Q: How does an antibody grip a surface where a small hydrophobic patch lies among lysines and acidic residues? It has to cover the patch without burying unpaired charges.

A: That is the problem posed by this site on UPF0235 protein DBY20_04795, from Coriobacteriia. Every structure and binding effect here is computed, not measured.

Q: The target sequence, possibly a single domain, is: MRLPVHVTPKSGRAEVIGWREGADGQRELEVKVKAAPEKGKATKEAVALIASFFDVPKSSVTCVRGETSRHKMFEVPDSTSVDI

The starting antibody Fv is: VH: EVKLQQSGAELARPGTSVKLSCKASGYISTGSRMQWIKQRPGQGLEWIGAVMPYTGKTRFSQKFKGKATLTADKSSSTAYMQLSSLSSEDSAVYFCARVDIVVDDDNVYDPFYWGQGTSVTVSA VL: DIVMTQSQKFMSTSIGDRVSITCKASQNIGNELAWYQQKPGQSPKLLIYSASNRHTGVPDRFIGSESGTDFTLTISNMQSEDLADYFCQQDEYTPLAFGAGTKLELK

Backbone model:
């Protein structure tokens, strides 16, 4: 399933904040990461954070769109419970 | 850096319960999970389960369902494990461990940070 | 459930030797394998993450490698402080699984 996420880099802490209304009226999961956006580190940290938070294998979480954007789309297992 | 301080050694009789604690220093992220691991003398490590302190959600190894109860108190940054219906097979060192994401210049990874362990001895 | 097998429970070695400790996963776990060192009365210490990357502060003589479901921790030029228990751990799937461990002993 597709998981729309807004990733804020260079935060003091790695956090899953919750669902927010996105730019087009669609909801996005708000996520803060410690990494800088360079070298794909923010995306890599977001993958690890999402996998841990939703209790899914890290290999099952991939960034499928928005690698260089704060607005990212991830693929996660269809069975993932995304309620917070 | 995360530091985990576990409660002191327990001496218990069969059929009773004990409650172990693990206090984390530093911040608690919403993605943080506190793991619990059993090690019997001269034996390997067994994963018991995990609790997410922020949500209270738990996951258990099938072997430990009904044996262990995991809770957390976010305000005190403390996770708890209660072991019930103790038997000699429960005599072990119990570790808490926390997975936190580490970001350095070259890598992003999520190591375990281990507590010092709590010895539980069940004796008739 | 995934089983992690360390077939050698004990290995005899000498200072300066090259030692290889093996671990086999019962199914594909990608590179989601860690190696830990544990000395008596201590908690485990991370050596290698993601099969081949050294944790900060770990000496260069510790080398992790993988081939399919086979994982190897190699210690080049073994030192006296390297005498310990070593175990692998997978964290790709729940429940997490640990190898039974390999104890390095002097000769």
């Amino acid at each position: 399933m597709r998981l729309p996420v807004h990733v804020t880099p260079k935060s003091g802490r790695a956090e899953v904040i919750g669902w927010r209304e996105g730019a087009d009226g669609q909801r996005e999961l708000e996520v803060k990461v410690k990494a800088a956006p360079e070298k794909g580190k923010a995306t890599k940290e977001a993958v690890a954070l999402i996998a841990s938070f939703f209790d899914v294998p890290k290999s099952s979480v991939t960034c499928v769109r928005g690698e260089t954007s704060r607005h990212k789309m991830f693929e996660v297992p269809d069975s993932t419970s995304v309620d917070i | 850096e995360v530091k985990l301080q576990q409660s002191g050694a327990e001496l218990a009789r069969p059929g009773t319960s004990v409650k172990l604690s693990c206090k984390a220093s530093g911040y608690i992220s919403t993605g943080s999970r506190m793991q619990w691991i059993k090690q019997r003398p001269g034996q390997g490590l067994e994963w018991i389960g995990a609790v997410m302190p922020y949500t209270g959600k738990t996951r258990f190894s099938q072997k430990f369902k009904g044996k262990a109860t995991l809770t957390a108190d976010k305000s005190s940054s403390t996770a708890y494990m209660q072991l019930s219906s103790l038997s000699s097979e429960d005599s072990a060192v119990y570790f808490c461990a926390r997975v936190d994401i580490v970001v350095d210049d070259d890598n992003v990874y999520d190591p375990f940070y281990w507590g010092q362990g709590t010895s539980v001895t069940v004796s008739a | 459930d995934i089983v992690m097998t360390q077939s050698q429970k004990f290995m005899s070695t000498s200072i300066g030797d090259r030692v290889s400790i093996t671990c086999k996963a019962s199914q594909n776990i990608g590179n989601e394998l860690a190696w830990y060192q544990q000395k008596p009365g201590q908690s485990p210490k991370l050596l290698i993450y993601s099969a081949s990357n050294r944790h900060t502060g770990v000496p260069d003589r510790f080398i992790g490698s993988e081939s399919g479901t086979d994982f190897t921790l190699t210690i080049s030029n073994m030192q006296s402080e390297d005498l310990a228990d070593y175990f692998c751990q997978q964290d790709e799937y729940t429940p997490l699984a640990f190898g039974a461990g390999t104890k390095l002993e002097l000769k």

How are residues labelled?

A: H: and L: mark the heavy and light chains, numbered sequentially, and unprefixed residues belong to the target. Each step edits the parent sequence, the best so far. The starting Fv has no reliably predicted binding position.

Q: What does H:R33K + H:K57R do?

A: It ranks higher and becomes the parent sequence. A defined complex appears: H:Lys33 in CDR-H1 forms a salt bridge with Asp55, and H:Arg57 in CDR-H2 hydrogen-bonds to the Phe53 backbone. Both swaps keep their charge, so reach and geometry probably matter, though their effects cannot be separated.

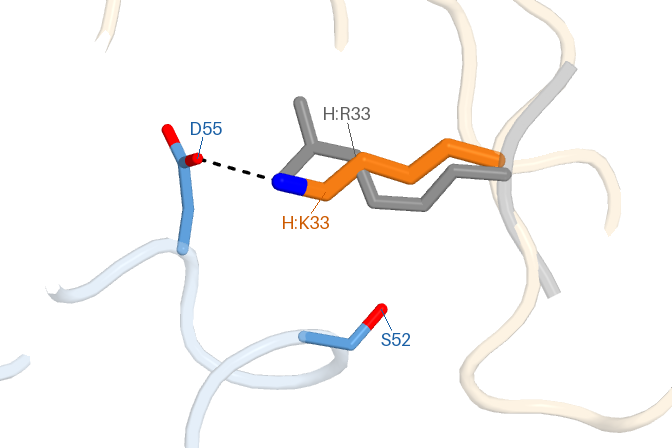
H:R33K near Ser52 and Asp55, with the old side chain gray, the new one orange and target residues blue. In every panel, a dashed line is a polar contact in that particular model; the text counts only contacts that most of the models share.

Q: And H:T30I + H:I101L?

A: The pair is predicted to bind far worse, with no dependable placement. H:Thr30 hydrogen-bonds to the backbone of Val16, on a strand, which an isoleucine side chain cannot do. In CDR-H3, H:Ile101 rests against the helix at Ala48 and Leu49, where leucine's different branching may fit poorly.

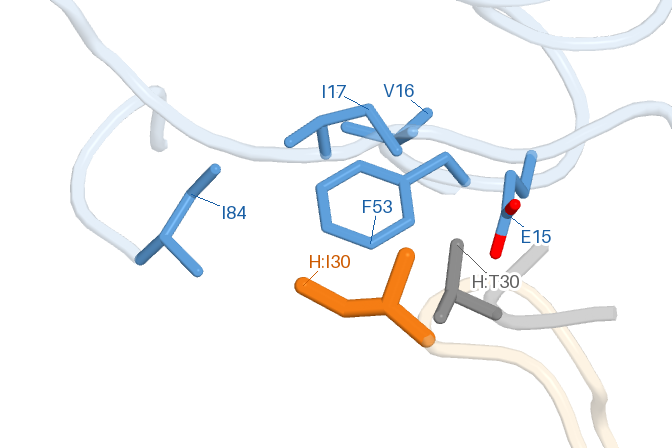
H:T30I beside Val16, Ile17 and Phe53.

Q: What about H:M52V + H:D106T?

A: It underperforms in silico, and the docking becomes uncertain. Valine may be too short to replace H:Met52 against Phe53. H:Asp106 only grazes Lys39 and Lys41, but threonine removes a charge that complements them.

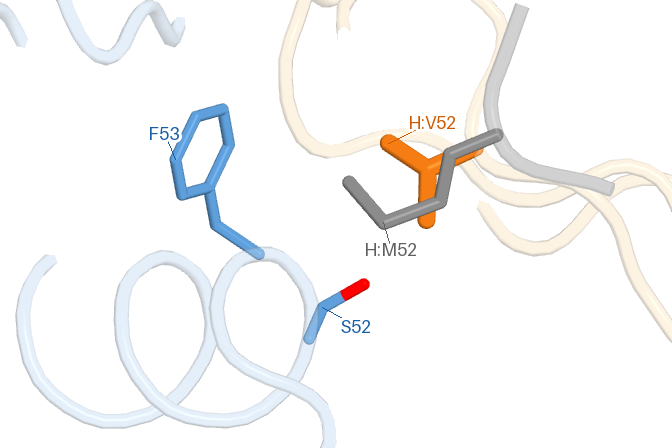
H:M52V with Ser52 and Phe53.

Q: How does H:Y27D + H:I101Q fare?

A: It ranks far lower, without a convincing complex. H:Tyr27 gives up the ring that lies against Arg13, and glutamine brings a polar amide to Ala48 and Leu49, probably a poor match for those hydrocarbon side chains.

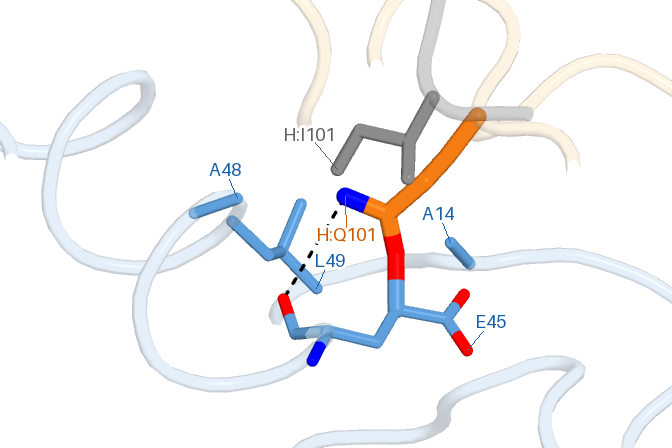
H:I101Q near Glu45, Ala48 and Leu49.

Q: What comes of H:R57N + H:R59T?

A: This step is predicted to weaken binding, and leaves the arrangement unresolved. In the parent sequence, H:Arg57 reaches the Phe53 backbone and H:Arg59 pairs with Asp55. Shorter, neutral residues plausibly lack the reach and charge for those jobs.

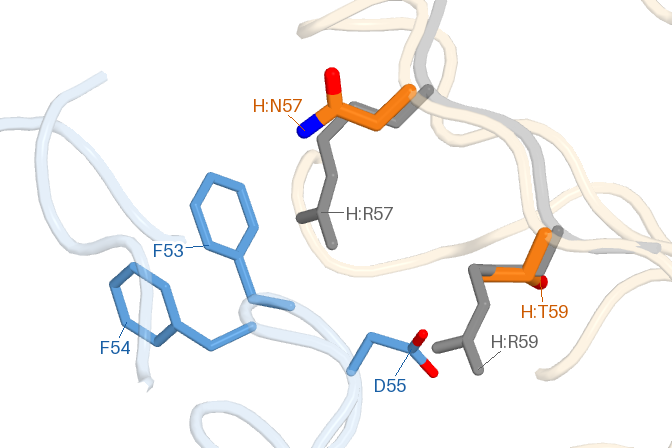
H:R57N + H:R59T with Phe53, Phe54 and Asp55.

Q: And H:K33Q + H:M52R + L:D91Q?

A: Together they are predicted to be strongly deleterious, with no trustworthy docking. Glutamine cannot keep the H:Lys33 salt bridge to Asp55, and arginine puts a bulky charge where methionine meets Phe53. L:Asp91 has no stable target contact, so its part is unclear.

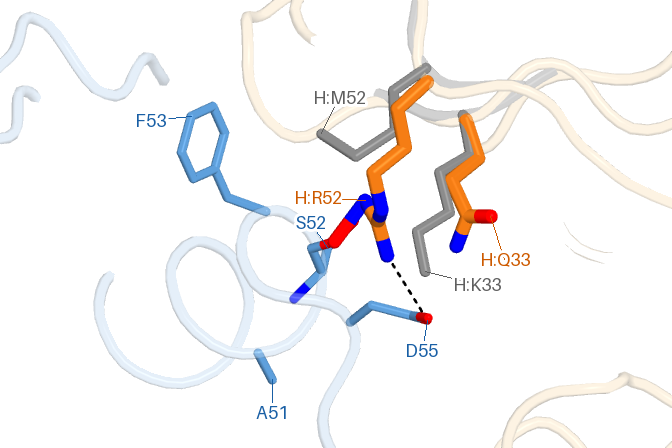
H:M52R + H:K33Q near Ser52, Phe53 and Asp55.

Q: What happens with H:G31Y + H:K33R?

A: It ranks lower, and the complex loses definition. The H:Gly31 backbone hydrogen-bonds to Ser52, a close approach that tyrosine might crowd. Restoring arginine at H:33 may also disturb the pairing with Asp55.

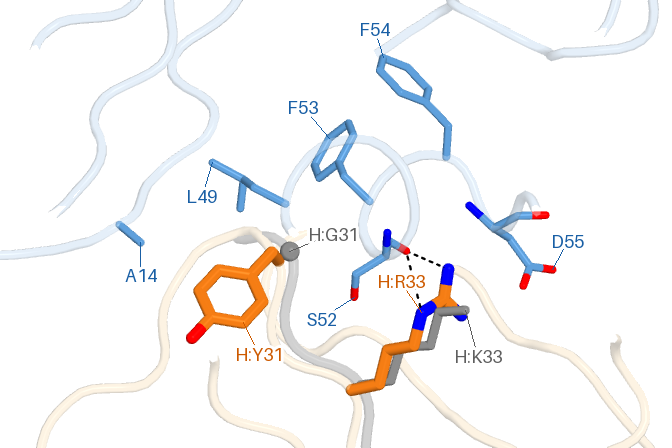
H:G31Y + H:K33R near Leu49, Ser52, Phe53 and Asp55.

Q: How about H:T30L + H:R59H?

A: It is predicted to bind much worse, with no clear position on the target. Leucine lacks a hydroxyl for the Val16 backbone, and histidine, short and mostly neutral, is an unlikely substitute in the salt bridge to Asp55.

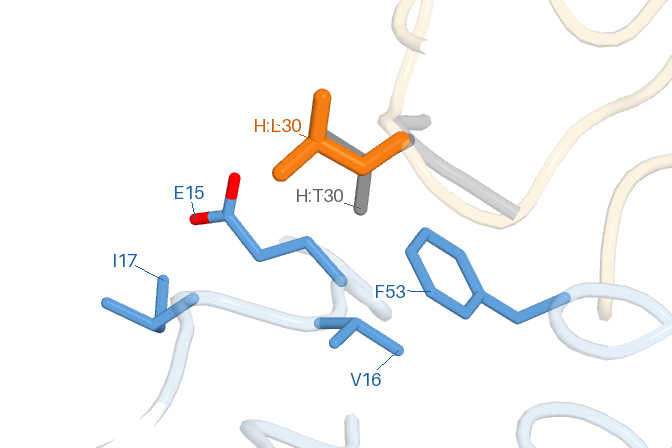
H:T30L beside Val16, Ile17 and Phe53.

Q: What does H:I28F + H:G31T + H:M34I do?

A: It outperforms the parent sequence in silico and replaces it. H:Thr31 keeps the backbone hydrogen bond to Ser52 and adds packing against Val16, Ser52 and Phe53, apparently filling space that glycine leaves empty. Positions H:28 and H:34 have no lasting target contact before or after, but could shape the loop, so the credit stays with the group.

Elsewhere, H:Tyr54 meets Phe53, H:Thr55 meets Ile84, and H:Arg57 bonds to the Phe54 backbone. Packing is lost between H:Tyr27 and Arg13, H:Lys33 and Asp55, and H:Val108 and Lys44.

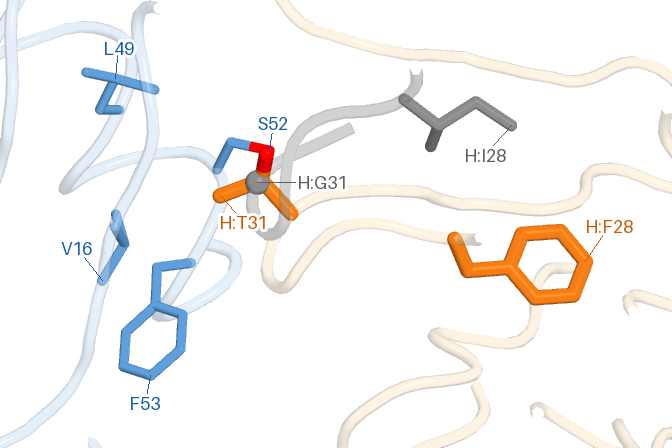
H:G31T + H:I28F with Val16, Leu49, Ser52 and Phe53.

Q: And H:T30S + H:I101V + L:S52T?

A: This combination ranks lower. H:Ser30 preserves threonine's contacts, while H:Val101 holds Ala48 and Leu49 but loses Ser52, which H:Lys33 now touches. H:Thr31 slips off Val16 and H:Val103 off Lys34, suggesting a looser fit. L:52 has no consistent contact either way.

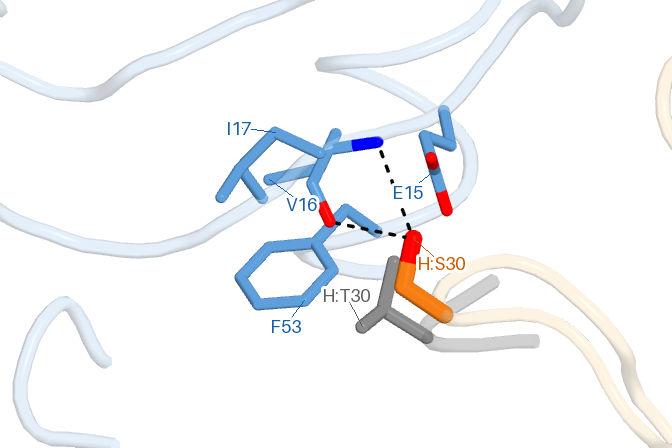
H:T30S beside Val16 and Phe53.

Q: What about L:E32P + L:Y93F?

A: The pair is predicted to be deleterious. Proline in CDR-L1 removes the L:Glu32 salt bridge with Lys58, the likelier cause, since L:Phe93 still lies against Pro57. The heavy chain also shifts, gaining contacts with Leu49 and Lys44 while shedding some with Ser52, Phe53 and Ile84.

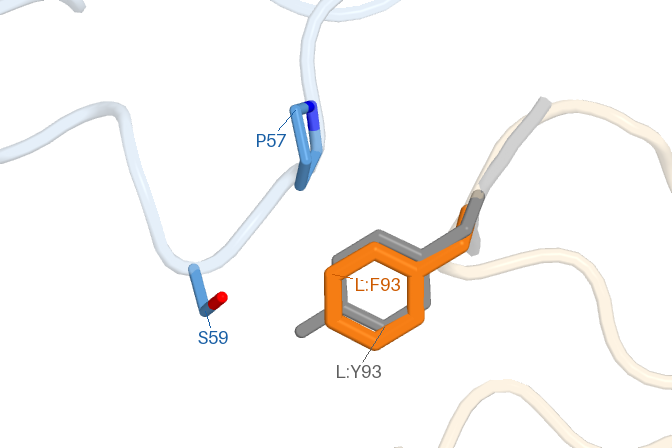
L:Y93F with Pro57 and Ser59.

Q: How does H:M52L + H:T55N + H:I101V fare?

A: It underperforms in silico. H:Leu52 only brushes Phe53, H:Asn55 loses threonine's packing on Ile84, and H:Val101 again lets go of Ser52. Thinner coverage of the hydrophobic surface may explain the drop.

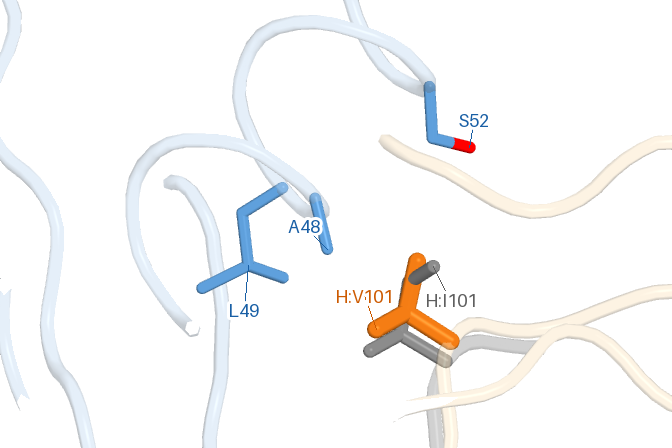
H:I101V facing Ala48, Leu49 and Ser52.

Q: And H:M52S + H:I101N + L:E92Y?

A: These edits are predicted to weaken binding greatly, and no reliable complex remains. Serine probably falls short of Phe53, and asparagine is polar where the helix is nonpolar. Tyrosine replaces L:Glu92 in CDR-L3, which packs against Pro57 and hydrogen-bonds to Ser59 and the backbone of Lys58 and Ser59.

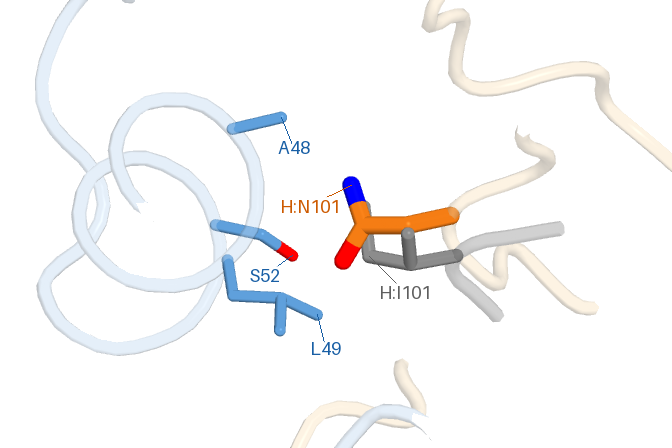
H:I101N facing Ala48, Leu49 and Ser52.

Q: What comes of H:T30V + L:E92F?

A: It ranks far lower. Valine is shaped like threonine but has no hydroxyl, and it keeps Phe53 while losing Val16 and its hydrogen bond. L:Phe92 packs against Lys58 and Ser59 and bonds to Ser59 through its backbone, but the bond to Lys58 goes. Packing is reshuffled too, with gains at Leu49, Ser52 and Asp55 and losses at Val16, Phe53 and Ile84. Nonpolar contact seems not to repay the missing polar bonds.

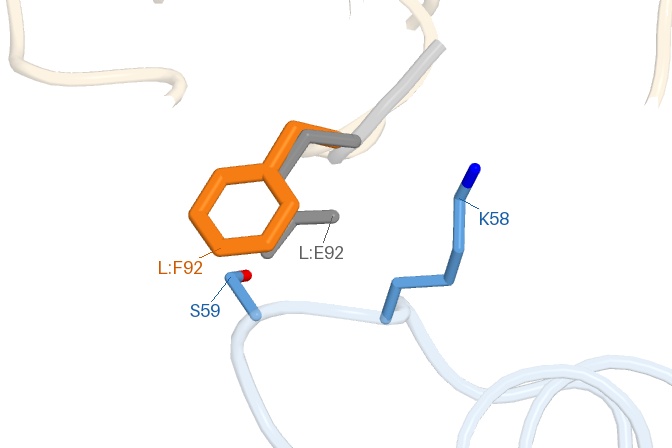
L:E92F near Lys58 and Ser59, with the old binder laid onto the new pose.

Q: What happens with H:Y54L + H:R59T + H:I101R?

A: It is predicted to bind far worse, with its placement in doubt. The H:Tyr54 ring against Phe53 and the H:Arg59 charge at Asp55 both go, while a long cation replaces the packing residue at Ala48 and Leu49. Any of these could be costly.

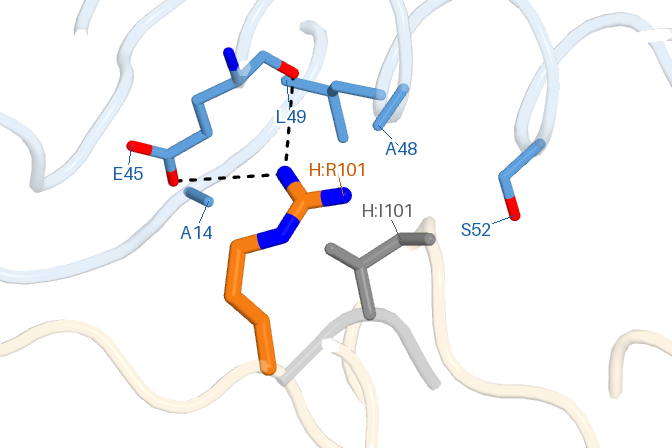
H:I101R near Glu45, Ala48, Leu49 and Ser52.

Q: And H:M52Q + H:I101V?

A: The pair is predicted to be beneficial and becomes the parent sequence. H:Gln52 trades methionine's packing for a hydrogen bond to the Phe53 backbone. H:Val101 retains Ala48 and Leu49 but leaves Ser52, whose backbone now bonds to H:Lys33. That lysine regains packing on Asp55, and H:Arg57 moves its backbone bond from Phe54 to Phe53.

Glutamine has roughly methionine's reach, and its amide can donate to an exposed carbonyl at the helix end. Since H:I101V also appears in lower-ranking steps, glutamine looks the likelier contributor, though neither edit is tested alone.

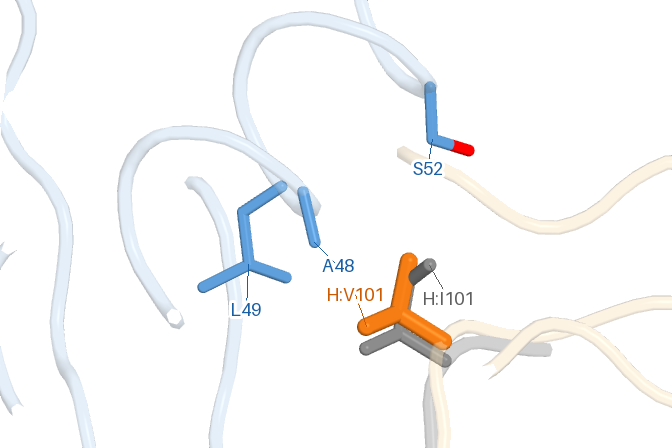
H:I101V with Ala48, Leu49 and Ser52.

Q: What does H:R57K + L:E92D do?

A: It underperforms by a wide margin in silico. H:Lys57 loses the Phe53 backbone bond and merely skims Phe54, Asp55 and Ser81. L:Asp92 hardly reaches Pro57, Lys58 or Ser59, and L:Glu32 stops packing against Lys58. Both charges are preserved, so length and hydrogen-bond geometry appear to count.

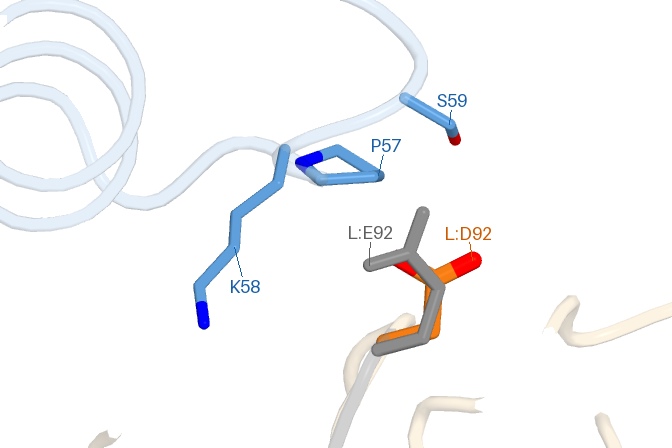
L:E92D near Pro57, Lys58 and Ser59.

Q: How about H:T30S + H:D105G + H:P111E?

A: It is predicted to be about neutral, so the parent sequence stays. H:Ser30 keeps the Val16 bond and the packing, consistent with the hydroxyl being what matters. H:105 and H:111 make no persistent target contact in either form. H:Thr31 moves from Val16 to Leu49, H:Thr55 from Ile84 to Phe53, and the H:Asp106 backbone bonds to Lys44.

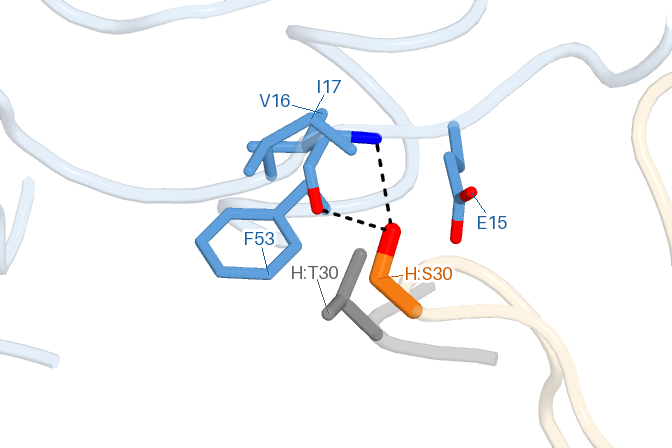
H:T30S with Val16, Ile17 and Phe53.

Q: Which design is best overall?

A: The one carrying H:I28F + H:G31T + H:R33K + H:M34I + H:M52Q + H:K57R + H:I101V, with the light chain unchanged. It ranks far higher than the start, though its predicted interface is only moderately confident.

Its sequence is: VH: EVKLQQSGAELARPGTSVKLSCKASGYFSTTSKIQWIKQRPGQGLEWIGAVQPYTGRTRFSQKFKGKATLTADKSSSTAYMQLSSLSSEDSAVYFCARVDVVVDDDNVYDPFYWGQGTSVTVSA VL: DIVMTQSQKFMSTSIGDRVSITCKASQNIGNELAWYQQKPGQSPKLLIYSASNRHTGVPDRFIGSESGTDFTLTISNMQSEDLADYFCQQDEYTPLAFGAGTKLELK

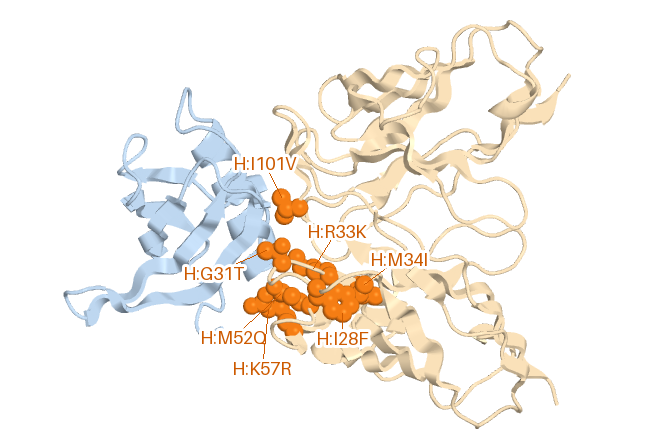
The final complex, with the target pale blue, the binder pale orange and side chains that differ from the start as orange spheres.

Q: What does this target want from a binder?

A: The predictions favor compact packing surrounded by well-placed polar groups. Around Val16 and Phe53, that means a small hydroxyl-bearing residue at H:30, threonine at H:31 and a ring at H:54, with H:Thr55 against Ile84. Ala48 and Leu49 suit valine or isoleucine at H:101. The backbone of Ser52 and Phe53 takes hydrogen bonds from H:Lys33, H:Gln52 and H:Arg57, while Asp55 pairs with H:Lys33 and H:Arg59.

The target's lysines are met by acids: H:Asp106 at Lys41, and H:Asp110 and L:Glu32 at Lys58. L:Glu92 reaches the backbone of Lys58 and Ser59, L:Tyr93 covers Pro57, and H:Val103 and H:Val108 flank Glu45.

The predictions disfavor hydrophobic replacements at H:30, polar or charged ones at H:101, a large ring at H:31, shorter side chains at H:52, H:57 or H:59, and shortening L:Glu92 or making it aromatic. Because every step combines edits, each preference remains an inference.